Fitting a nanobody to a tryptophan-rich patch

Tryptophan is an awkward thing to bind. Its indole ring is broad, rigid and mostly greasy, yet it carries a hydrogen-bond donor, and a cluster of them makes a lumpy surface that a partner has to match in both shape and chemistry. Such a cluster, set mainly on helices, is the site here. The target is a tRNA ligase phosphodiesterase domain-containing protein from an unclassified Trichocoleus, possibly just one domain of it, and the binder is a 114-residue nanobody. No binding was measured, and every structure and outcome below is a computed prediction.

Target sequence: MKGILWARLQSNLLLNPLYPNGQPHHITLRYGADRRWWFWLEGVHFVAVAQELAHNRRVQAIAVQLPWWVKILCTNPHPHITLSWIDGAKAKESNEMLSQPHTSFPIRLAVECRIEFKLFHD

Starting nanobody: QVQLQESGGGLVQAGGSLRLSCAASGSITSKYNMGWYRQAPGKQREFVAISFGGNTRYAGSVKGRFTISRDNAKNTVYLQMNSLEPEDTAVYYCNVIYLGVHYWGQGTQVTVSA

Predicted starting complex, target first:
Amino acid sequence: MKGILWARLQSNLLLNPLYPNGQPHHITLRYGADRRWWFWLEGVHFVAVAQELAHNRRVQAIAVQLPWWVKILCTNPHPHITLSWIDGAKAKESNEMLSQPHTSFPIRLAVECRIEFKLFHD
Amino acid sequence: QVQLQESGGGLVQAGGSLRLSCAASGSITSKYNMGWYRQAPGKQREFVAISFGGNTRYAGSVKGRFTISRDNAKNTVYLQMNSLEPEDTAVYYCNVIYLGVHYWGQGTQVTVSA
Repeated sequence: MKGILWARLQSNLLLNPLYPNGQPHHITLRYGADRRWWFWLEGVHFVAVAQELAHNRRVQAIAVQLPWWVKILCTNPHPHITLSWIDGAKAKESNEMLSQPHTSFPIRLAVECRIEFKLFHD
Repeated sequence: QVQLQESGGGLVQAGGSLRLSCAASGSITSKYNMGWYRQAPGKQREFVAISFGGNTRYAGSVKGRFTISRDNAKNTVYLQMNSLEPEDTAVYYCNVIYLGVHYWGQGTQVTVSA
């Protein structure tokens, strides 16, 4: 069964959104994952460190540092939480934004996470 | 590349014990997740136990009977299997998760007779 392995945020981030859409929800660990190989992670808690508040003209995201044992599970080179985006943009644009030049502010904030598996719906 | 060498399988009567070992070698640091899966005849490969970040998790069917342990100096994981039952009969596969990739051993047969 295919889906998304993600870390669901367990507390509110008190960060001001720049754009009208979105809210902090999760950190994607693996997109298109097979639950058979990853379900043992469901319900596992960990703490990530928010280390950068980043944006371009379309999206705003929080770059995070993961514990090493979570990082080695993650397919994204830039693990992040999408915070907000403009009308007509999509949350997934955060991946490209973080890989390109962008506006960056250093932060340091503990982020409590719980690992979940979100099944794709047909 | 990561190489996995499994050992310790065999034939045992119900109620008996076995200890499986898996040594990891190759281009690997000490920061990896190691564990065990198994595949019974006619069934899909299923999770058994894993060691990750100093923590452990077990499949519900083996909790309390199986114990995973790890020797980081030897890059070796162990599975102590107690109170074995015929339903534990399977090929047991060592699993390493390193840099986002699952690596698999060739498997070791465990057979539990009634």

Numbering runs sequentially along each chain, with no antibody scheme. At the start, the binder's framework residues Tyr37, Arg45, Phe47 and Trp104 cover the target's Trp37, Phe39 and Trp40. CDR1 meets the target's Trp68, Trp69 and Ile72, CDR2 lies over Trp40 and Val44, and CDR3 reaches Arg30, Trp37, Trp38, Trp40, Ile72 and Leu73. Each candidate edits the binder and is compared with the reference, the best design so far.

The first candidate is His102Ile, in CDR3. The predicted verdict is a greatly improved binder. Histidine lies against the target's Trp37 and Trp38, and isoleucine keeps both neighbors, while the binder's Arg57 slips off the target's Val44. The likely gain is in the quality of the contact, since a branched hydrocarbon can sit against indole rings without burying polar nitrogens. This candidate becomes the reference.

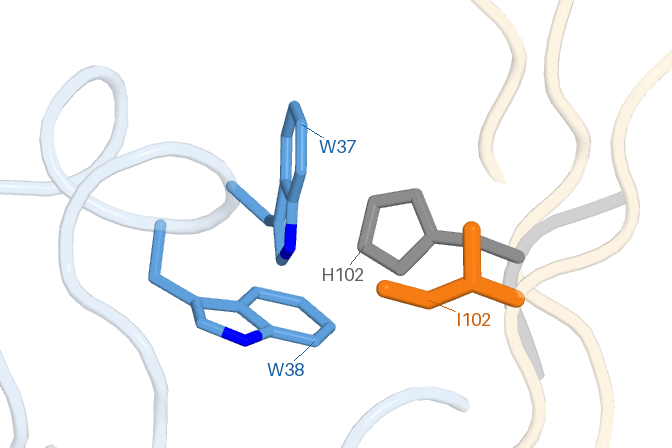
His102Ile beside the target's Trp37 and Trp38, with the old side chain in gray, the new one in orange and target residues in blue. Each close-up shows one of several predicted models, with close polar atoms joined by dashes; some don't hold up in repeat predictions, and the text doesn't count them.

In the presence of Asn33Tyr, in CDR1, predicted binding is diminished. Tyrosine keeps asparagine's hydrogen bond to the backbone of the target's Trp69 and spreads over Trp40, Trp69, Ile72 and Leu73. Meanwhile the binder's Ile97 loses the target's Leu73, and Leu99 loses its backbone hydrogen bond with the target's Ile72. In this setting the ring may gain its contacts at the expense of CDR3.

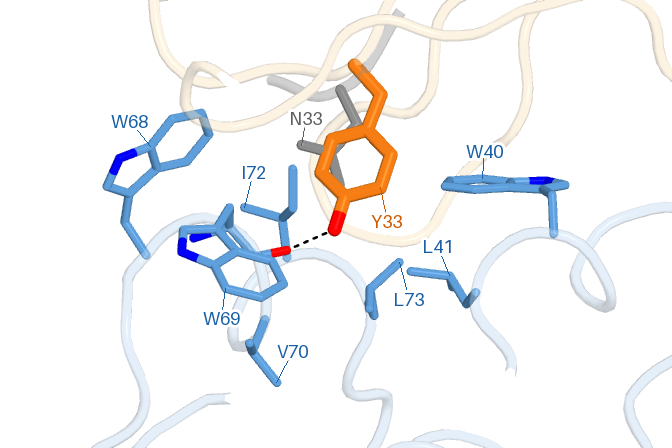
Asn33Tyr with the target's Trp40, Trp69, Ile72 and Leu73.

Incorporating Ile97Leu and Leu99Ala, both in CDR3, is expected to reduce affinity sharply. Leucine at 97 keeps the target's Trp38 and Leu73 but trades Trp40 for Ile72. Alanine at 99 only grazes Ile72, which the old leucine both leaned on and hydrogen-bonded through its backbone. Either edit could loosen the loop, and their effects cannot be separated.

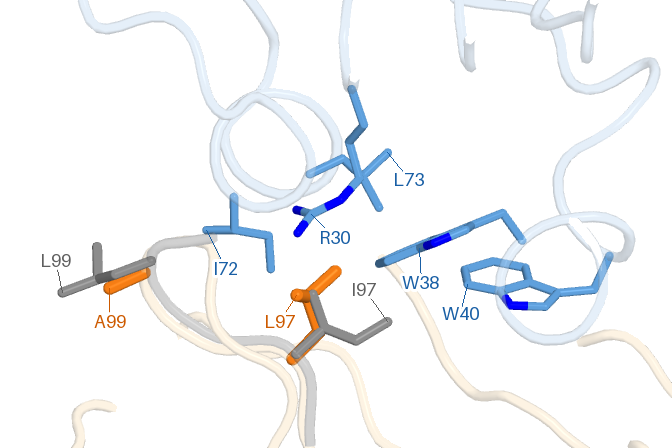
Ile97Leu and Leu99Ala with the target's Trp38, Trp40, Ile72 and Leu73.

With Asn33His in place, the binder roughly matches the reference in the prediction. Histidine preserves the bond to the target's Trp69 backbone and touches Trp68, Trp69, Ile72 and Leu73, while the binder's Leu99 loses its backbone bond to Ile72. Gains and losses may cancel, and the reference keeps Asn33.

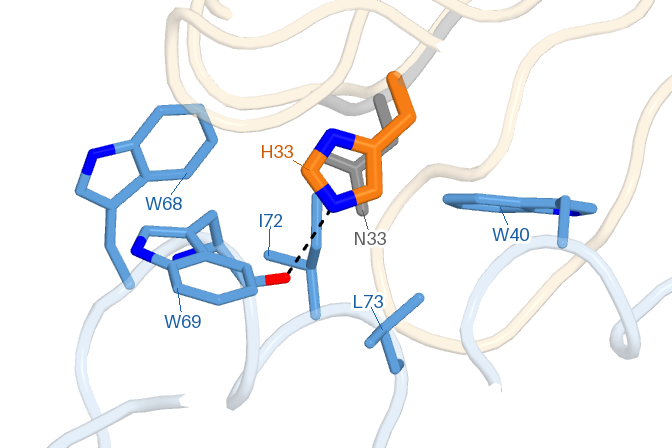
Asn33His with the target's Trp68, Trp69, Ile72 and Leu73.

Next comes Tyr32Trp in CDR1 together with Tyr98Arg in CDR3. The computed verdict is a badly impaired binder. Position 32 stays on the fringe, brushing the target's Trp68 and now Ile72. Tyr98 rests on Ile72, whereas the charged arginine hardly reaches it, and the binder's Ile97 loses the target's Trp40. Weaker hydrophobic cover is a plausible cause, though neither edit is tested alone.

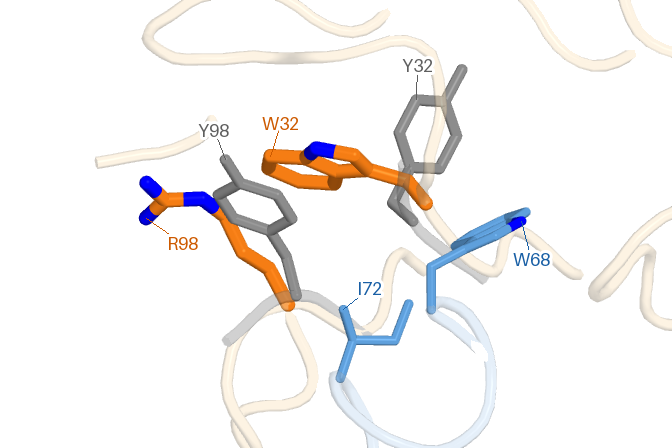
Tyr32Trp and Tyr98Arg with the target's Trp68 and Ile72.

With Ile102Phe, modelled binding appears diminished. Phenylalanine meets the same target residues as isoleucine, Trp37 and Trp38, but the backbone bond from the binder's Leu99 to the target's Ile72 goes. Taken with the histidine result, this suggests that a compact aliphatic group fits here better than a flat ring.

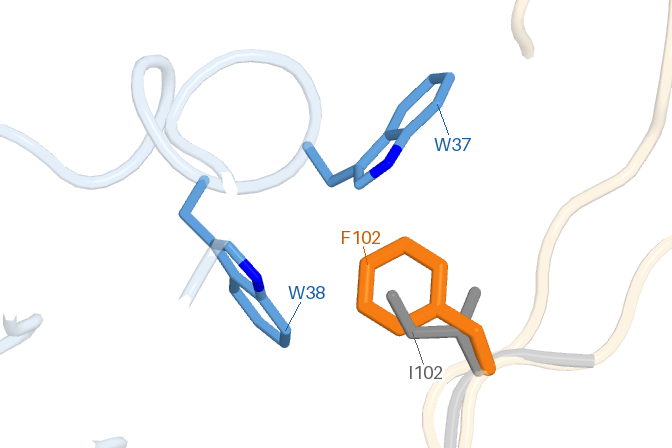
Ile102Phe with the target's Trp37 and Trp38.

Asn33Pro is predicted to reduce affinity. Proline has no hydrogen-bond donor, so the link to the target's Trp69 backbone disappears, leaving a contact with Ile72. The binder's Leu99 also loses its bond to Ile72. New contacts from the binder's Tyr32 to Ile72 and from Tyr37 to the target's Arg36 backbone apparently do not compensate.

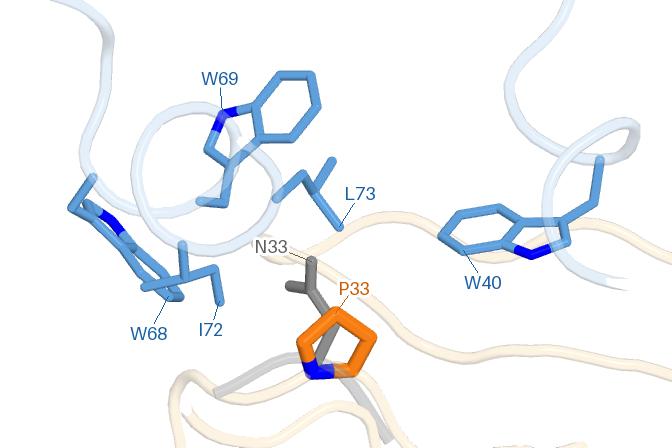
Asn33Pro with the target's Trp69, Ile72 and neighboring residues.

With Ile102Asp in place, the binder falls far below the reference in the model. Aspartate forms a salt bridge with the target's Arg30 and still touches Trp38, but gives up Trp37. The rest of CDR3 suffers too: Ile97 leaves the target's Trp40, Leu99 loses its backbone bond to Ile72, and Gly100 loses its bond to Arg30. The salt bridge seems poor payment for placing a charge against a greasy surface.

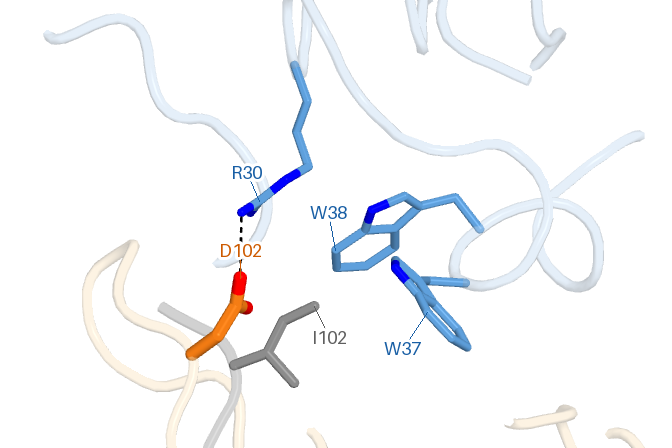
Ile102Asp with the target's Arg30, Trp37 and Trp38.

For Asn33Trp, the predicted verdict is an impaired binder. The indole keeps the bond to the target's Trp69 backbone and reaches Trp40, Leu41, Trp69, Ile72 and Leu73. Yet the binder's Ile97 loses the target's Trp40, Ile102 loses Trp37, and Leu99 loses its bond to Ile72. A side chain can look well connected while its bulk probably displaces its neighbors.

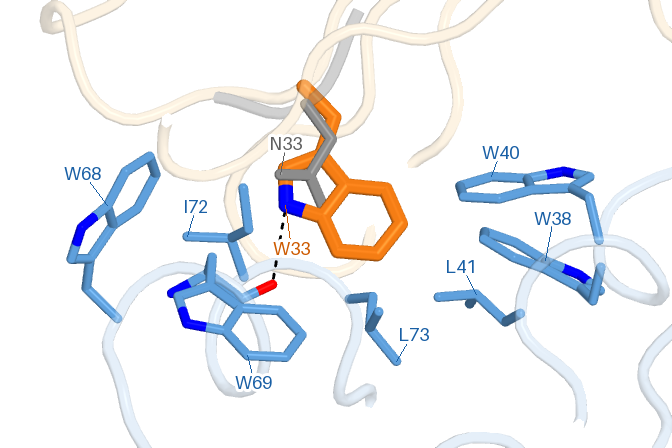
Asn33Trp with the target's Trp40, Leu41, Trp69, Ile72 and Leu73.

In the presence of Ile50Phe, in CDR2, computed binding weakens. Both side chains lie against the target's Trp40, and the binder's Tyr37 gains a hydrogen bond to that residue. However, CDR3 gives up the same contacts with the target's Trp40, Trp37 and Ile72 as it does with Asn33Trp. There may be little spare room around Trp40.

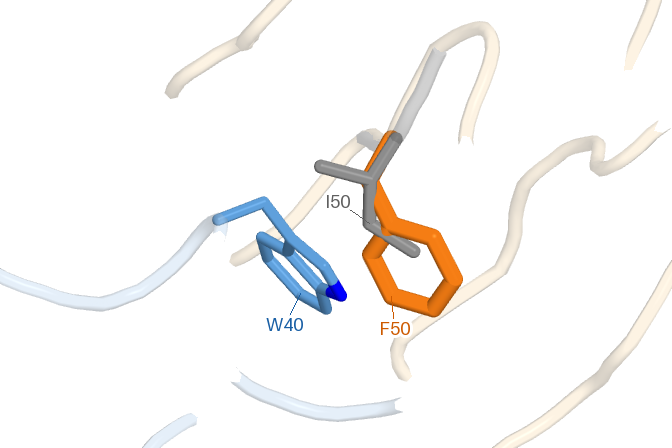
Ile50Phe with the target's Trp40.

Incorporating Gly100Asn, in CDR3, is expected to leave affinity about the same. This position hydrogen-bonds to the target's Arg30 and Ile72 through its own backbone, and asparagine preserves both bonds. Its added contact with the target's Thr75 brings no evident benefit, so the reference keeps glycine.

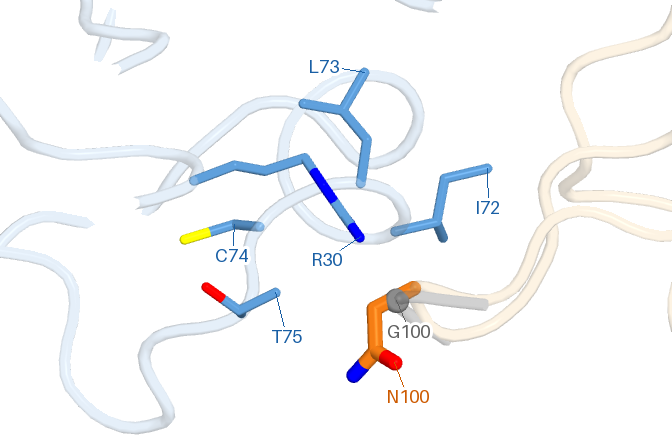
Gly100Asn with the target's Arg30, Ile72 and Thr75.

With Tyr32Trp and Asn33Leu together, the binder is predicted to underperform the reference. Tryptophan again only skims the target's Trp68 and Ile72. Leucine settles against those same residues but cannot make asparagine's hydrogen bond to Trp69, and the binder's Ile97 loses the target's Trp40. These losses may explain the result, but the blame cannot be divided between the edits.

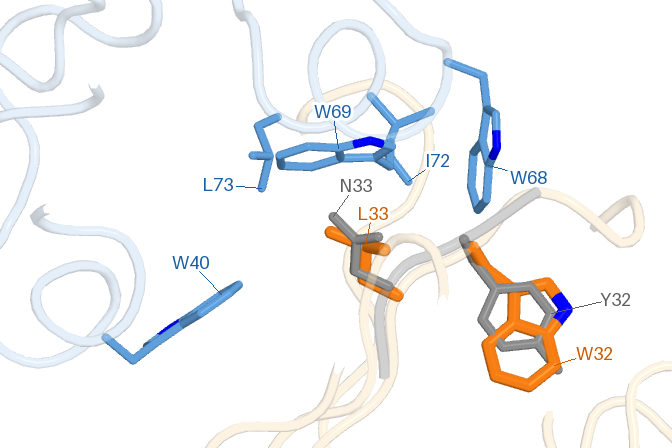
Tyr32Trp and Asn33Leu with the target's Trp40, Trp68, Trp69 and Ile72.

Now consider Lys31Ile, in CDR1. The modelled verdict is an improved binder. Lysine lies against the target's Trp68, while isoleucine makes no lasting contact at all. Instead the pose shifts: the binder's Ser30 takes over at Trp68, Tyr32 moves onto the target's Trp40 and Trp69, and Asn33 sits against Trp40 without its bond to Trp69. In the framework, Tyr37 loses its bond to the target's Trp37 backbone and Phe47 leaves Trp40. The benefit seems indirect, perhaps a better seating of CDR1. This is the new reference, carrying Lys31Ile and His102Ile.

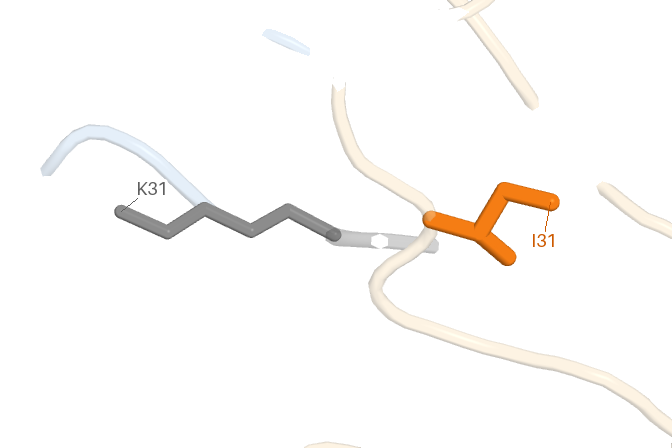
Lys31Ile, with the old binder laid onto the new pose and no target residue close enough to be drawn.

In the presence of Phe52Tyr in CDR2 and Ile102Leu in CDR3, predicted binding is greatly diminished. Tyrosine keeps the target's Trp40 and adds Trp69, while leucine keeps Trp37 but loses Trp38. The binder's Ser30 and Tyr32 let go of the target's Trp68 and Trp40, respectively, and Tyr37 loses a bond to the Arg36 backbone. The added hydroxyl, the altered branching or both could be responsible.

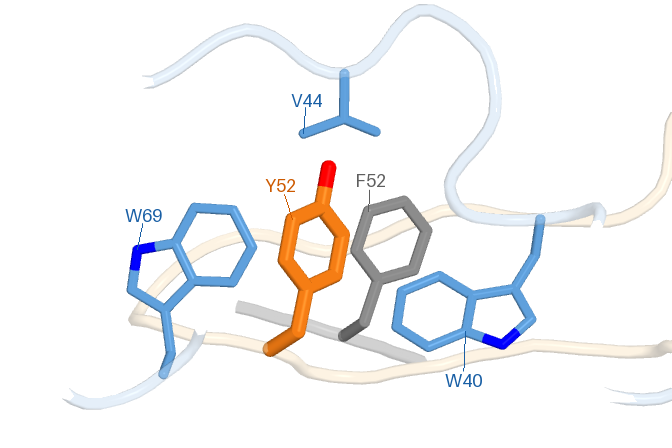
Phe52Tyr with the target's Trp40, Val44 and Trp69.

Incorporating Asn33His into this reference is expected to reduce affinity sharply. Histidine bonds to the target's Trp69 backbone and touches Trp69, Ile72 and Leu73, and the binder's Phe47 and Phe52 gain contacts. But the target's Trp40 loses both position 33 and Tyr32, Ser30 leaves Trp68, and Leu99 loses its bond to Ile72. An edit that is neutral beside Lys31 is costly beside Ile31, possibly because it undoes the new CDR1 arrangement.

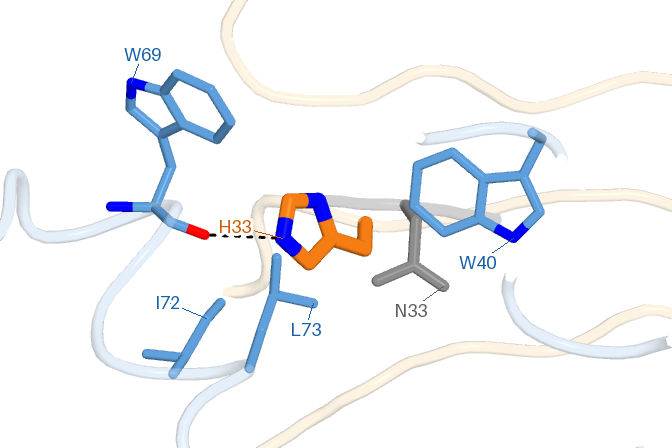
Asn33His with the target's Trp40, Trp69, Ile72 and Leu73.

With Ile97Pro in place, the binder is computed to trail the reference by a wide margin. Proline keeps the target's Trp38 and Leu73 but loses Trp40, as do the binder's Tyr32 and Asn33. Phe47 regains Trp40 and Asn33 recovers its bond to the target's Trp69, apparently to little avail. Proline's shorter reach and constrained backbone probably both suit this position poorly.

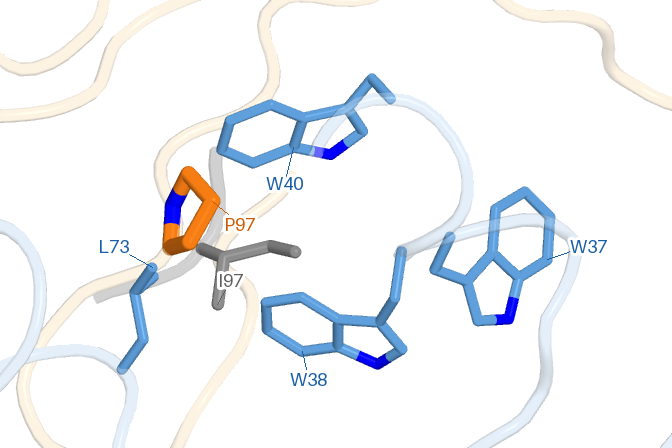
Ile97Pro with the target's Trp37, Trp38, Trp40 and Leu73.

For Arg57Tyr, in CDR2, the predicted verdict is a severely impaired binder. Arginine rests against the target's Trp40 in the reference, and in the starting design it hydrogen-bonds to the backbone of Trp40 and Glu42. With tyrosine, the model cannot place the binder reliably, so no new contacts can be read. Arginine's long reach and hydrogen-bond donors may be hard to replace.

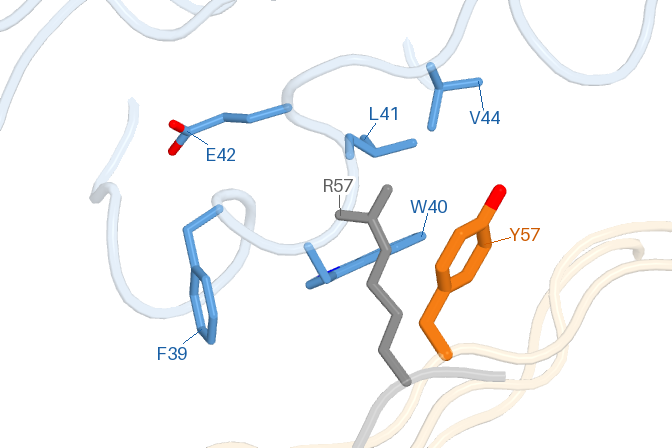
Arg57Tyr with the target's Phe39, Trp40, Glu42 and Val44.

In the presence of Asn33Tyr and the CDR3 edit Val101Glu, predicted binding is enhanced. Tyrosine keeps position 33 on the target's Trp40, adds Trp69, Ile72 and Leu73, and bonds to the Trp69 backbone. The binder's Tyr37 and Phe47 recover their hold on the target's Trp37 and Trp40, and Phe52 reaches Val44, although Ser30, Tyr32 and Leu99 each give up a contact. Neither valine nor glutamate at 101 steadily touches the target. Since Asn33Tyr alone does worse beside Lys31, the gain could depend on Ile31, Glu101 or both, and the contacts do not settle which. Both edits are kept.

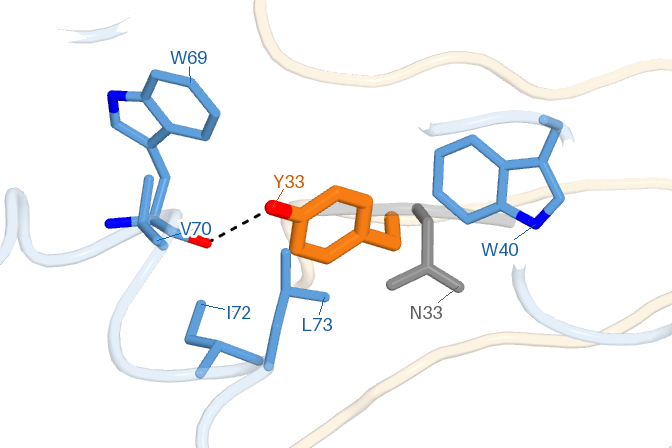
Asn33Tyr with the target's Trp40, Trp69, Ile72 and Leu73.

That candidate is the best design overall. It carries Lys31Ile, Asn33Tyr, Val101Glu and His102Ile, has a confidently modelled interface, and is predicted to be a far better binder than the starting nanobody.

Final nanobody: QVQLQESGGGLVQAGGSLRLSCAASGSITSIYYMGWYRQAPGKQREFVAISFGGNTRYAGSVKGRFTISRDNAKNTVYLQMNSLEPEDTAVYYCNVIYLGEIYWGQGTQVTVSA

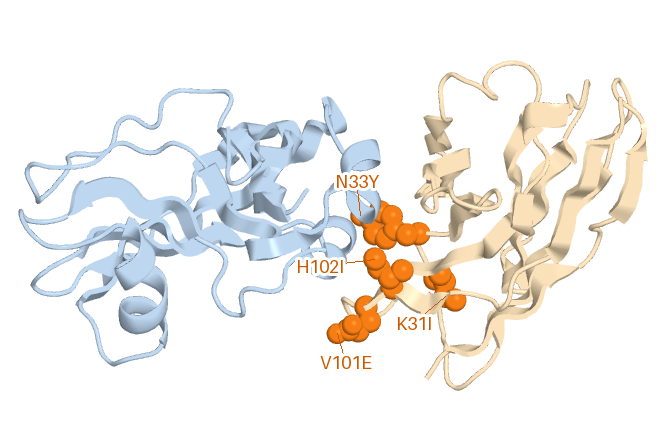
The whole final complex, with the target in pale blue, the binder in pale orange and side chains that differ from the start as orange spheres.

The predictions favor a binder that covers the target's Trp37, Trp38 and Trp40 with closely fitted hydrophobic side chains. Isoleucine at binder position 102, against Trp37 and Trp38, is the clearest gain, and isoleucine at 97 spans Trp38 and Trp40. The binder's Phe47, Ile50 and Phe52 surround the target's Trp40, while Tyr37, Arg45 and Trp104 enclose Trp37. The favored polar contacts largely involve the target's backbone: from the binder's Arg57 to Trp40 and Glu42, from Tyr37 to Arg36 and Trp37, and from the main chain at 100 to Ile72, where either glycine or asparagine serves.

Near the target's Trp69 and Ile72, the preference depends on context. Binder position 33 does best with a side chain that can donate a hydrogen bond, but tyrosine is favored only in the company of Ile31 and Glu101, neither of which steadily touches the target. The predictions argue against a ring or a negative charge at 102, extra bulk at 50, proline at 33 or 97, tryptophan at 33 and tyrosine at 57. They also warn against accepting new contacts that pull the binder's Ile97 off the target's Trp40, since every candidate that loses that contact fares worse.